# Substitutions in an antibody Fv against a Cupin 2 conserved barrel domain protein

The target is a Cupin 2 conserved barrel domain protein from Pseudomonadota.

Target sequence: MHRDEFLAALSSEGFNEVVTVTREPNVALDLHAHPFEAKALILEGNLTIRTGRTDDDARTYSAGDVFHLAANIEHSEQYGPEGVSYLVGRK

Starting Fv, numbered sequentially along each chain: VH: QVQLVQSGAEVKKPGASVKVSCKASGYNLIDSAIHWVRQAPGQGLEWMGEIWLDSGKTNYNEKFNTRVTMTRDTSTSTVYMELSSLRSEDTAVYYCVLNKDDPDEPPTTYWGQGTTVTVSS VL: DIQLTQSPSFLSASVGDRVTITCSASTSVHIIEWYQQKPGKAPKLLIYTNSILQSGVPSRFSGSGSGTEFTLTISSLQPEDFATYYCHQRRLRSSTFGQGTKLEIK

The predicted pose of the binder on its target:
């Protein structure tokens, strides 16, 4: 998805706080949840999100991909070999 | 509160090296990168590079790649920037910078107070 | 390498004026930040994600643009707005500042 299209969608959906997040290569963040809904566009690198306990629940997002997590969904994160940067809105 | 406190001013001769420290406090810094930015008198801001506190991984601006070394001490939450083979044009204020980019909060940027390095014969 | 070129490099204006500073990127960038720097002080973040005001920044400041062309606007210049302004972009593993725009109040 093109960045400008993504930002417009965030605004129309009420995601008014939009930040850039950068994470270092090959690091993982253990299972956690957020009390907010999150929608993000991957800018560079890649990020794997797992919402279950098996590999079938994992999905890898690369530049141009969008991920969406409802509030309170438990997940873990793995950052790729180049790290990751993404633009994320929250509501 | 995040606070970045830098070492004091330095006066150096051409050809010497300088090592500037930046101690970070008030944040879980292990997942963070510290950036170094310099500003020569009357000039703009120039990004020199970054170091990740946890891994120690570095990325340097190509302009400085052969002369800059960044290191860290995780036990004291301190990073160091060393610039070698100093020239008069390296006279500048050197800042360490932390971009807080936690998705749970609005972003903010913390700057150290700056360290003046003067290179003169 | 991404280069950011600000225009103008120097600007003199009166209190109450509308001021616009442009930032042109040599290639498309993801996002632009704007910083304000007063003499003898470290820079202060004004605007992130192209157009979002940092906490505590007066509403007379605004940012806009996309792709390669971005602007910072001060809608009614105040005496405390005397400063140098920088646009800034980040990529994974690199970052770039514009050369700066020095704003003087008449």
């Amino acid at each position: 998805m093109h960045r400008d299209e993504f930002l417009a969608a965030l605004s129309s959906e009420g995601f008014n706080e939009v930040v850039t997040v950068t994470r270092e290569p090959n690091v993982a963040l253990d299972l956690h949840a957020h009390p907010f809904e999150a929608k993000a566009l991957i800018l560079e690198g890649n990020l794997t999100i797992r919402t279950g306990r098996t590999d079938d629940d994992a999905r890898t997002y690369s530049a141009g991909d969008v991920f969406h997590l409802a509030a309170n969904i438990e997940h873990s994160e793995q950052y790729g070999p180049e790290g990751v940067s993404y633009l994320v809105g929250r509501k | 509160q995040v606070q970045l406190v830098q070492s004091g001013a330095e006066v150096k001769k051409p050809g010497a090296s300088v090592k500037v420290s930046c101690k970070a406090s008030g944040y879980n810094l292990i997942d963070s990168a510290i950036h170094w930015v310099r500003q020569a008198p009357g000039q703009g801001l120039e990004w020199m590079g970054e170091i990740w506190l946890d891994s120690g991984k570095t990325n340097y601006n190509e302009k400085f790649n052969t002369r800059v070394t960044m290191t860290r001490d995780t036990s004291t939450s301190t990073v160091y920037m060393e610039l070698s083979s100093l020239r008069s044009e390296d006279t500048a204020v050197y800042y360490c910078v932390l971009n807080k980019d936690d998705p749970d909060e609005p972003p903010t940027t913390y700057w150290g107070q700056g360290t003046t390095v003067t290179v003169s014969s | 390498d991404i280069q950011l070129t600000q225009s103008p490099s120097f600007l003199s204006a009166s209190v109450g004026d509308r001021v616009t500073i442009t930032c042109s990127a040599s290639t498309s960038v993801h996002i632009i930040e704007w910083y304000q720097q007063k003499p003898g002080k470290a820079p202060k973040l004004l605007i992130y994600t192209n157009s979002i005001l940092q906490s505590g920044v007066p509403s007379r400041f605004s940012g806009s643009g996309s792709g390669t062309e971005f602007t910072l606007t001060i809608s009614s210049l105040q005496p405390e707005d005397f400063a140098t302004y920088y646009c800034h972009q980040r990529r994974l593993r690199s970052s770039t500042f514009g050369q700066g725009t020095k704003l003087e109040i008449k």

All structures and outcomes here are computed predictions; none was measured.

## CDR-H2 and the surrounding loops

The first variant is heavy-chain D54R, at a CDR-H2 aspartate lying close to the like charge of target E24. Relative to the starting sequence, it is predicted to be a better binder, and it becomes the parent sequence. R54 rests against target E24 and forms a salt bridge with it, so the gain probably comes from turning repulsion into attraction.

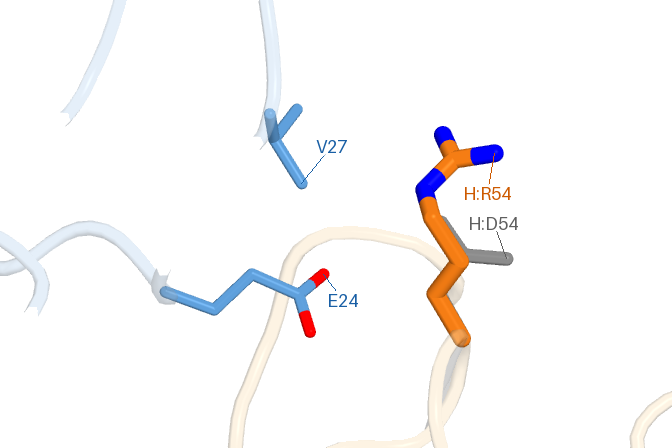
Heavy-chain D54R beside target E24 and V27, with the old side chain gray, the new one orange and target residues blue. Throughout, dashed lines are the polar contacts of just the one model drawn; the description keeps to bonds found in a majority of the models.

Heavy-chain S32F/K57H changes a CDR-H1 serine with no stable target contact and a CDR-H2 lysine lying against target P25. According to the model, binding increases, and both substitutions are kept. H57 stays against target P25, while F32 only grazes target R23. These contacts do not clearly explain the gain.

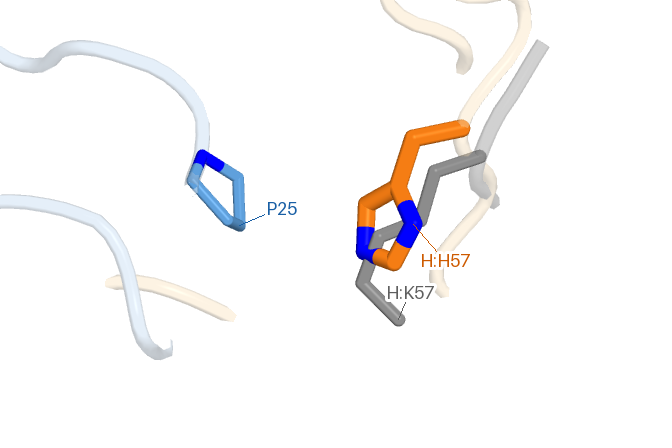
Heavy-chain K57H with target P25.

Heavy-chain P107V/light-chain L92F alters a CDR-H3 proline on target V19 and a CDR-L3 leucine nestled among target E44 and E82 to S85. Predicted binding deteriorates, and the parent sequence stands. V107 still meets target V19, but F92 loses target G83, S85 and the backbone hydrogen bond to E44. The rigid ring may fit this site poorly, although either substitution could be responsible.

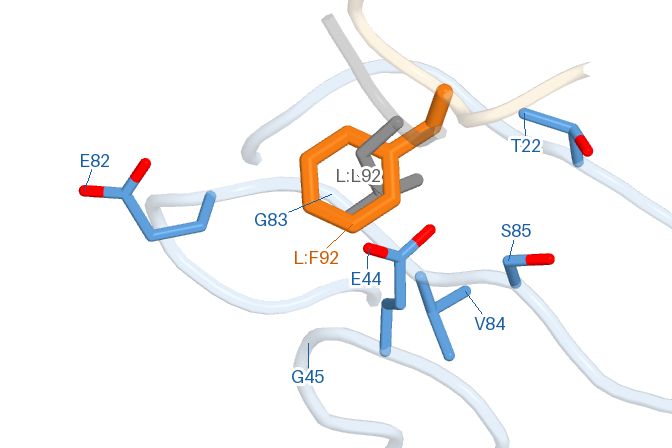
Light-chain L92F with target E44 and E82 to S85.

In heavy-chain R54V/light-chain H30G, the outgoing arginine currently lies against target V27, while the CDR-L1 histidine contacts target L43 and bonds through its backbone to R3. The variant is expected to bind on par with the parent sequence and is not adopted. V54 has no lasting contact, and G30 merely brushes the target helix. Hydrogen bonds gained from light-chain V29 to target R3 and from light-chain Y48 to target E17 may compensate.

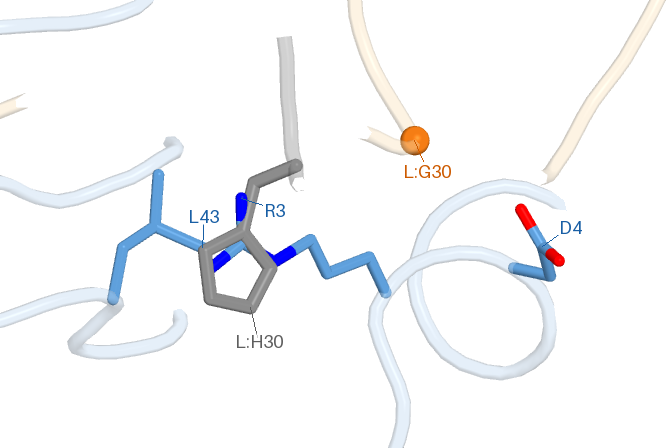
Light-chain H30G with target R3, D4 and L43.

## CDR-H3 and the target strands

Heavy-chain D101N/D102T removes adjacent negative charges from CDR-H3. D101 contacts target V21, bonds to the T22 backbone and forms a salt bridge with R23, whereas D102 hardly reaches the target. The pair makes a better predicted binder and is carried forward. N101 keeps the target V21 and T22 contacts and replaces the salt bridge with hydrogen bonds to R23. T102 remains peripheral, and heavy-chain P103 gains target V88. A neutral amide seems sufficient here, though the benefit cannot be assigned to either substitution alone.

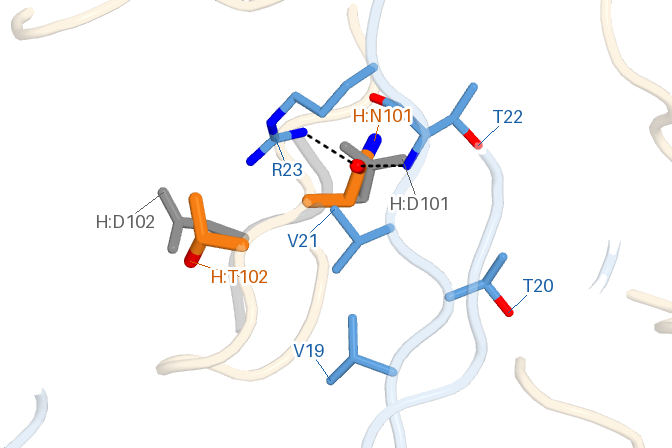
Heavy-chain D101N/D102T with target V19 to R23.

Heavy-chain P106L/light-chain L92R replaces a CDR-H3 proline at the fringe of the interface and the leucine against target E44 and E82 to V84. The model shows decreased binding, so the pair is dropped. R92 adds a salt bridge to target E82 and L106 meets target E17, but heavy-chain N101 trades hydrogen bonds to target T22 and R23 for bonding to the T20 backbone. Losing proline's rigidity may unsettle CDR-H3 enough to outweigh the new charge pair.

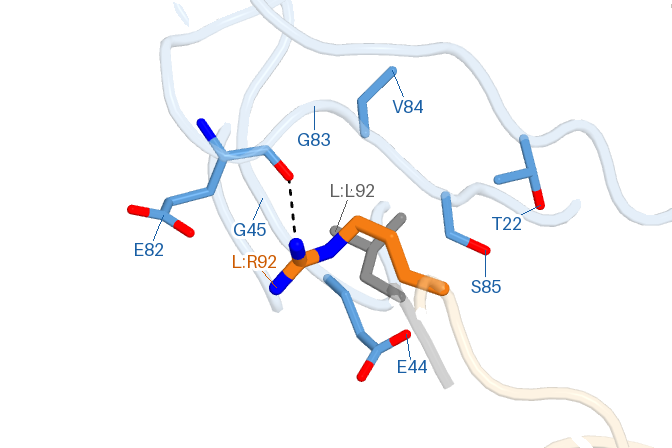
Light-chain L92R with target E44 and E82 to S85.

Light-chain Y48Q/T49S changes a framework tyrosine hydrogen-bonded to target E17 and a CDR-L2 threonine that touches target V18 and bonds to its backbone. Predicted binding remains comparable, and the parent sequence is retained. Q48 only skims target T20, while S49 bonds to target R3 and T20. One set of polar contacts appears to replace another of similar value.

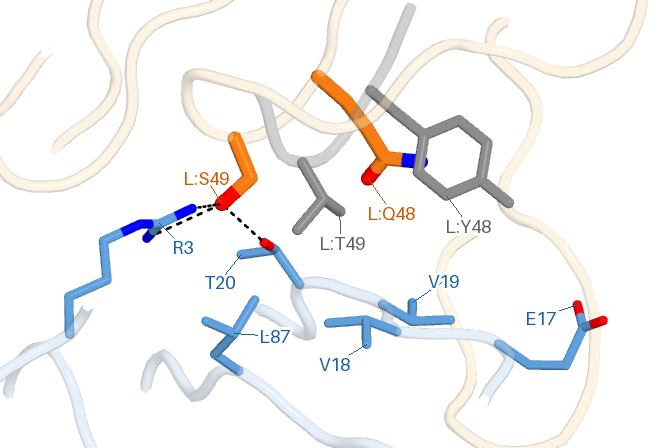
Light-chain Y48Q/T49S with target R3, E17 to T20 and L87.

Heavy-chain R54Y/N101H replaces the arginine paired with target E24 and the asparagine bonded to target T22 and R23. Binding is expected to be far looser than that of the parent sequence, and the variant is discarded. Y54 makes no persistent contact, and H101 scarcely reaches target T20 and V21. Losing polar contacts in both loops at once plausibly accounts for the large drop.

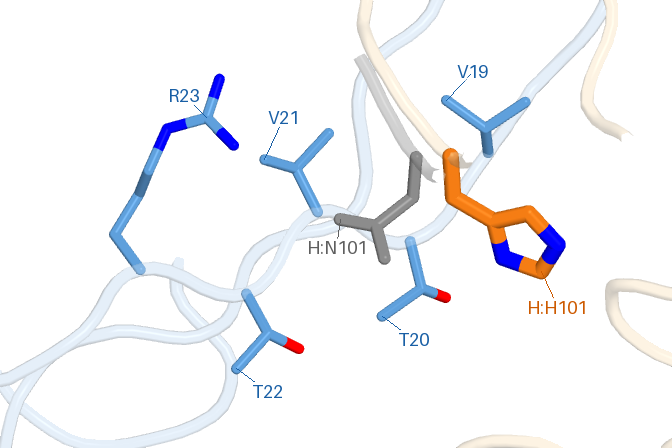
Heavy-chain N101H with target V19 to R23.

## The target loops around E24, F36 and E82

Heavy-chain D31S/light-chain R93Y changes CDR-H1 and CDR-L3 residues that lightly touch target R23 and E82, respectively. The result is a poorer predicted binder and is not kept. Y93 lies against target E82 and bonds to its backbone, S31 grazes target E24, and light-chain V29 loses its bond to target R3. Removing a positive charge near target E82 may cost more than the added packing returns.

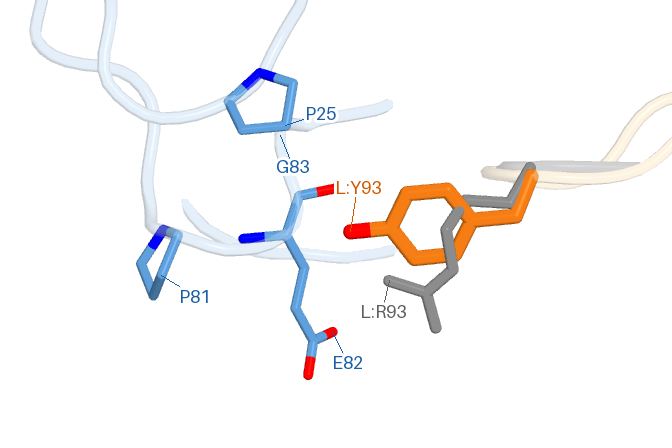
Light-chain R93Y with target P25 and P81 to G83.

Heavy-chain W52Y/S55H alters the CDR-H2 tryptophan spanning target T22 to E24 and the serine hydrogen-bonded to target E24. In the model, binding decreases sharply, leaving the parent sequence in place. The smaller Y52 no longer reaches target T22, and H55 meets target E24 through packing and a backbone bond. Reduced aromatic coverage and loss of the serine hydroxyl may both contribute.

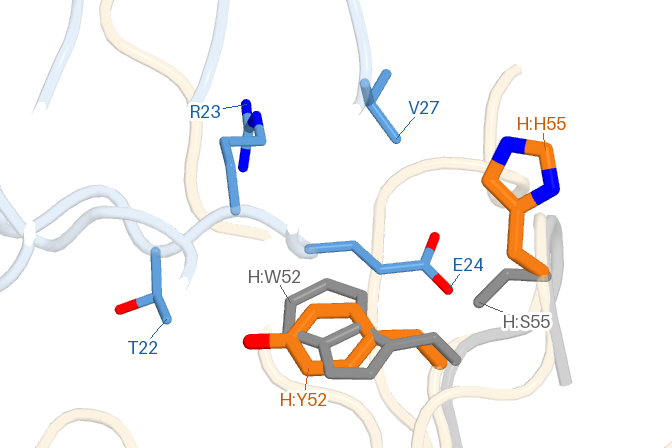
Heavy-chain W52Y/S55H with target T22, R23, E24 and V27.

Heavy-chain P103L/light-chain L92N replaces the CDR-H3 proline on target V88 and the leucine against target E44 and E82 to V84. Computed binding stays comparable, and neither substitution is retained. L103 extends to target H34, F36 and A38, whereas N92 keeps only its backbone bond to target E44. Hydrophobic packing gained at one site may offset that lost at the other.

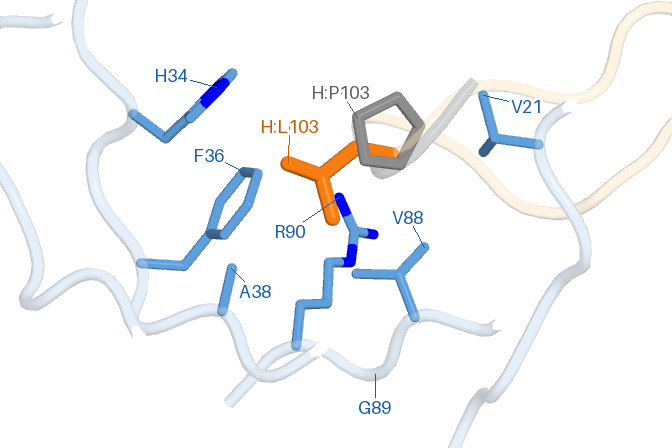
Heavy-chain P103L with target H34, F36, A38 and V88.

Heavy-chain F32S/R54S reverts the phenylalanine grazing target R23 and replaces the arginine that contacts target E24 and V27. The variant is predicted to bind much more loosely than the parent sequence and is dropped. S32 has no stable contact, S54 barely reaches target E24, and light-chain T49 loses its bond to target V18. The missing salt bridge may matter, but R54V was tolerated in an earlier background, so the loss of F32 may also contribute.

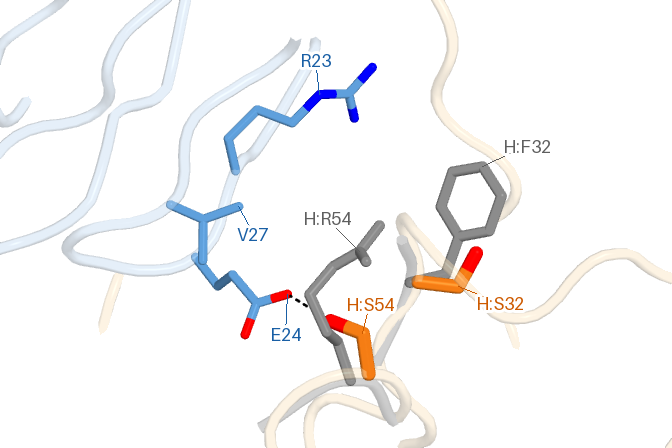
Heavy-chain F32S/R54S with target R23, E24 and V27.

## The light-chain loops and neighboring CDR-H3

Light-chain N50D/R93K changes a CDR-L2 asparagine in faint contact with target R3 and L7, and the arginine brushing target E82. Relative to the parent sequence, it is a better predicted binder, and both substitutions are carried forward. D50 forms a salt bridge with target R3, as does K93 with target E82. Charge pairing probably underlies the gain, although the separate contributions are unknown.

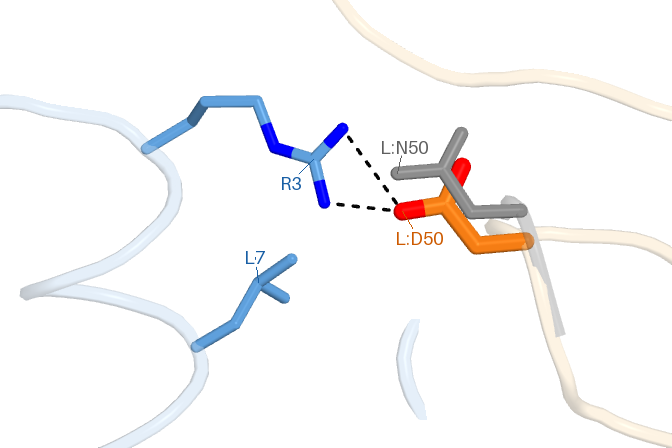
Light-chain N50D with target R3 and L7.

Light-chain V29E replaces a CDR-L1 valine that only skims target R3. The model leaves binding essentially unaffected, and valine is retained. E29 hydrogen-bonds to target H2 and the R3 backbone, while heavy-chain N101 shifts toward target T20 and loses bonds to T22 and R23. The gains and losses may cancel.

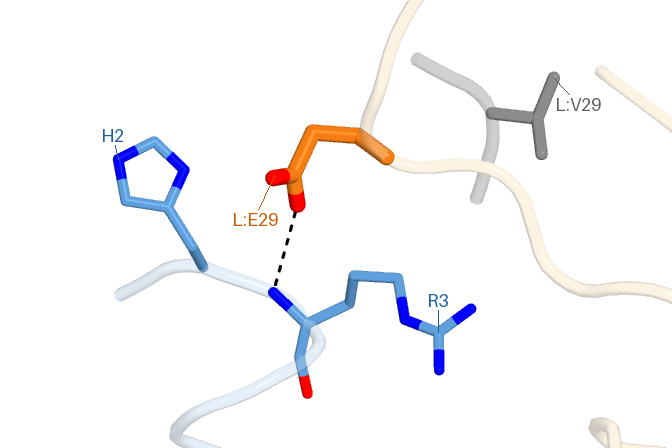
Light-chain V29E with target H2 and R3.

Heavy-chain P106L/light-chain D50E replaces the proline lightly touching target E17 and R90 and lengthens the aspartate paired with target R3. Predicted binding deteriorates, and the variant is set aside. E50 preserves the salt bridge, while L106 settles against target E17 and light-chain Y48 loses its contacts there. Both variants containing P106L fare worse, which casts suspicion on it without isolating it.

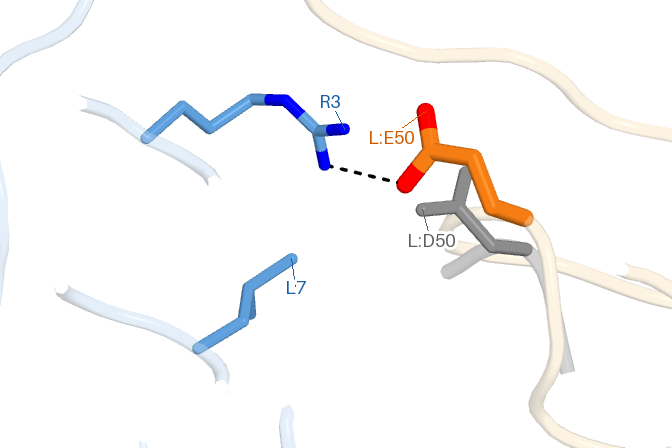
Light-chain D50E with target R3 and L7.

Heavy-chain D104N/light-chain R91W alters a CDR-H3 aspartate against target F36 and a CDR-L3 arginine against target E44. Expected binding is on par with the parent sequence, which is kept. Both contacts persist, and N104 adds hydrogen bonds to target H34 and R90. The contacts do not explain why these additions bring no gain.

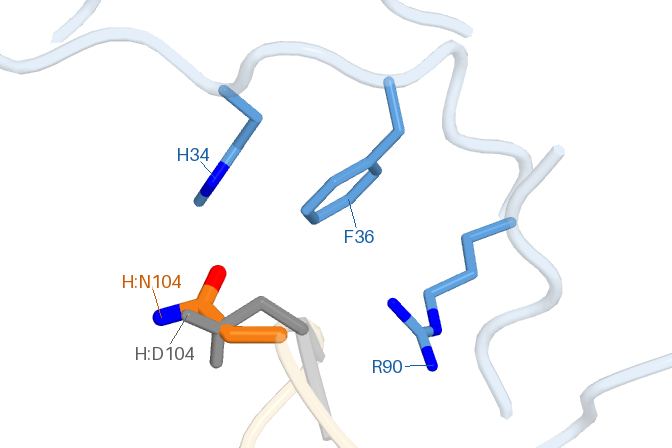
Heavy-chain D104N with target H34, F36 and R90.

Heavy-chain T109A/light-chain I31V shortens a CDR-H3 threonine with no regular target contact and a CDR-L1 isoleucine resting on target L87. The variant is an equivalent predicted binder and is not adopted. A109 remains out of contact and V31 still meets target L87, suggesting that a slightly smaller aliphatic side chain suffices.

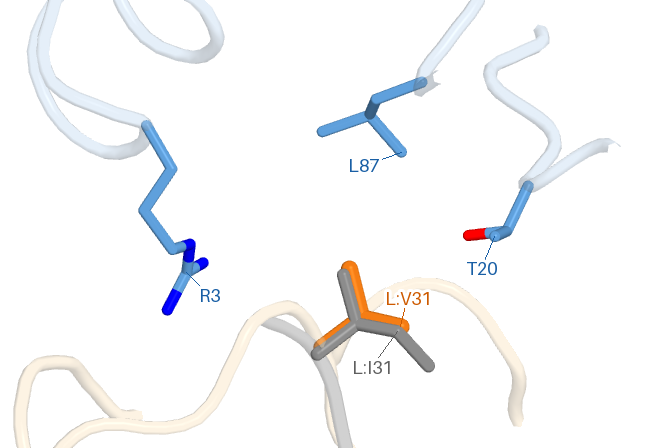
Light-chain I31V with target R3, T20 and L87.

## The whole interface

The best design carries heavy-chain S32F/D54R/K57H/D101N/D102T and light-chain N50D/R93K. It is predicted to bind far better than the starting Fv, and its interface is modelled with confidence.

Final sequence: VH: QVQLVQSGAEVKKPGASVKVSCKASGYNLIDFAIHWVRQAPGQGLEWMGEIWLRSGHTNYNEKFNTRVTMTRDTSTSTVYMELSSLRSEDTAVYYCVLNKNTPDEPPTTYWGQGTTVTVSS VL: DIQLTQSPSFLSASVGDRVTITCSASTSVHIIEWYQQKPGKAPKLLIYTDSILQSGVPSRFSGSGSGTEFTLTISSLQPEDFATYYCHQRRLKSSTFGQGTKLEIK

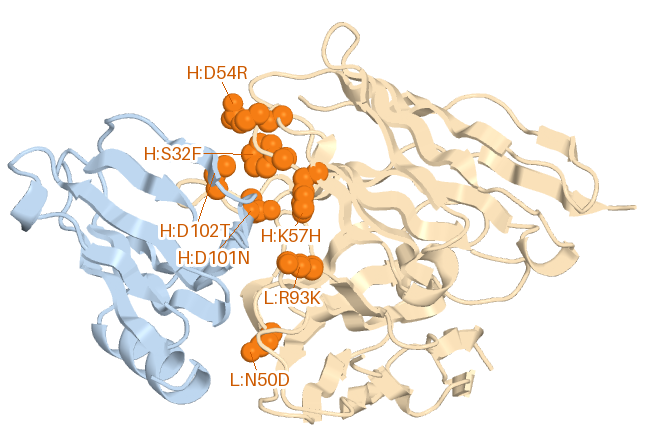
The final complex, with the target pale blue, the binder pale orange and side chains that differ from the start as orange spheres.

The predictions favor charges matched to their local partners: heavy-chain R54 at target E24, light-chain D50 at target R3 and light-chain K93 at target E82. Of these, only R54 is supported by a single-substitution variant. Along target V21 to E24, they favor a broad aromatic ring at heavy-chain 52, a small hydroxyl at 55 and a neutral amide at 101, accompanied by T102. Heavy-chain F32 and H57 are favored as a pair, for unclear reasons.

Nonpolar packing completes the modelled interface, with heavy-chain P103 and P107 on target V88 and V19, light-chain I31 on target L87, and light-chain L92 by target V84. Leucine at heavy-chain 103 and valine at light-chain 31 are tolerated in the combinations tried.

The predictions disfavor aspartate at heavy-chain 54 and, most strongly, the heavy-chain pairs R54Y/N101H, W52Y/S55H and F32S/R54S, all of which disturb contacts around target T22 to E24. More tentatively, they disfavor replacing heavy-chain P106 or P107, placing phenylalanine or arginine at light-chain 92, and placing tyrosine at light-chain 93.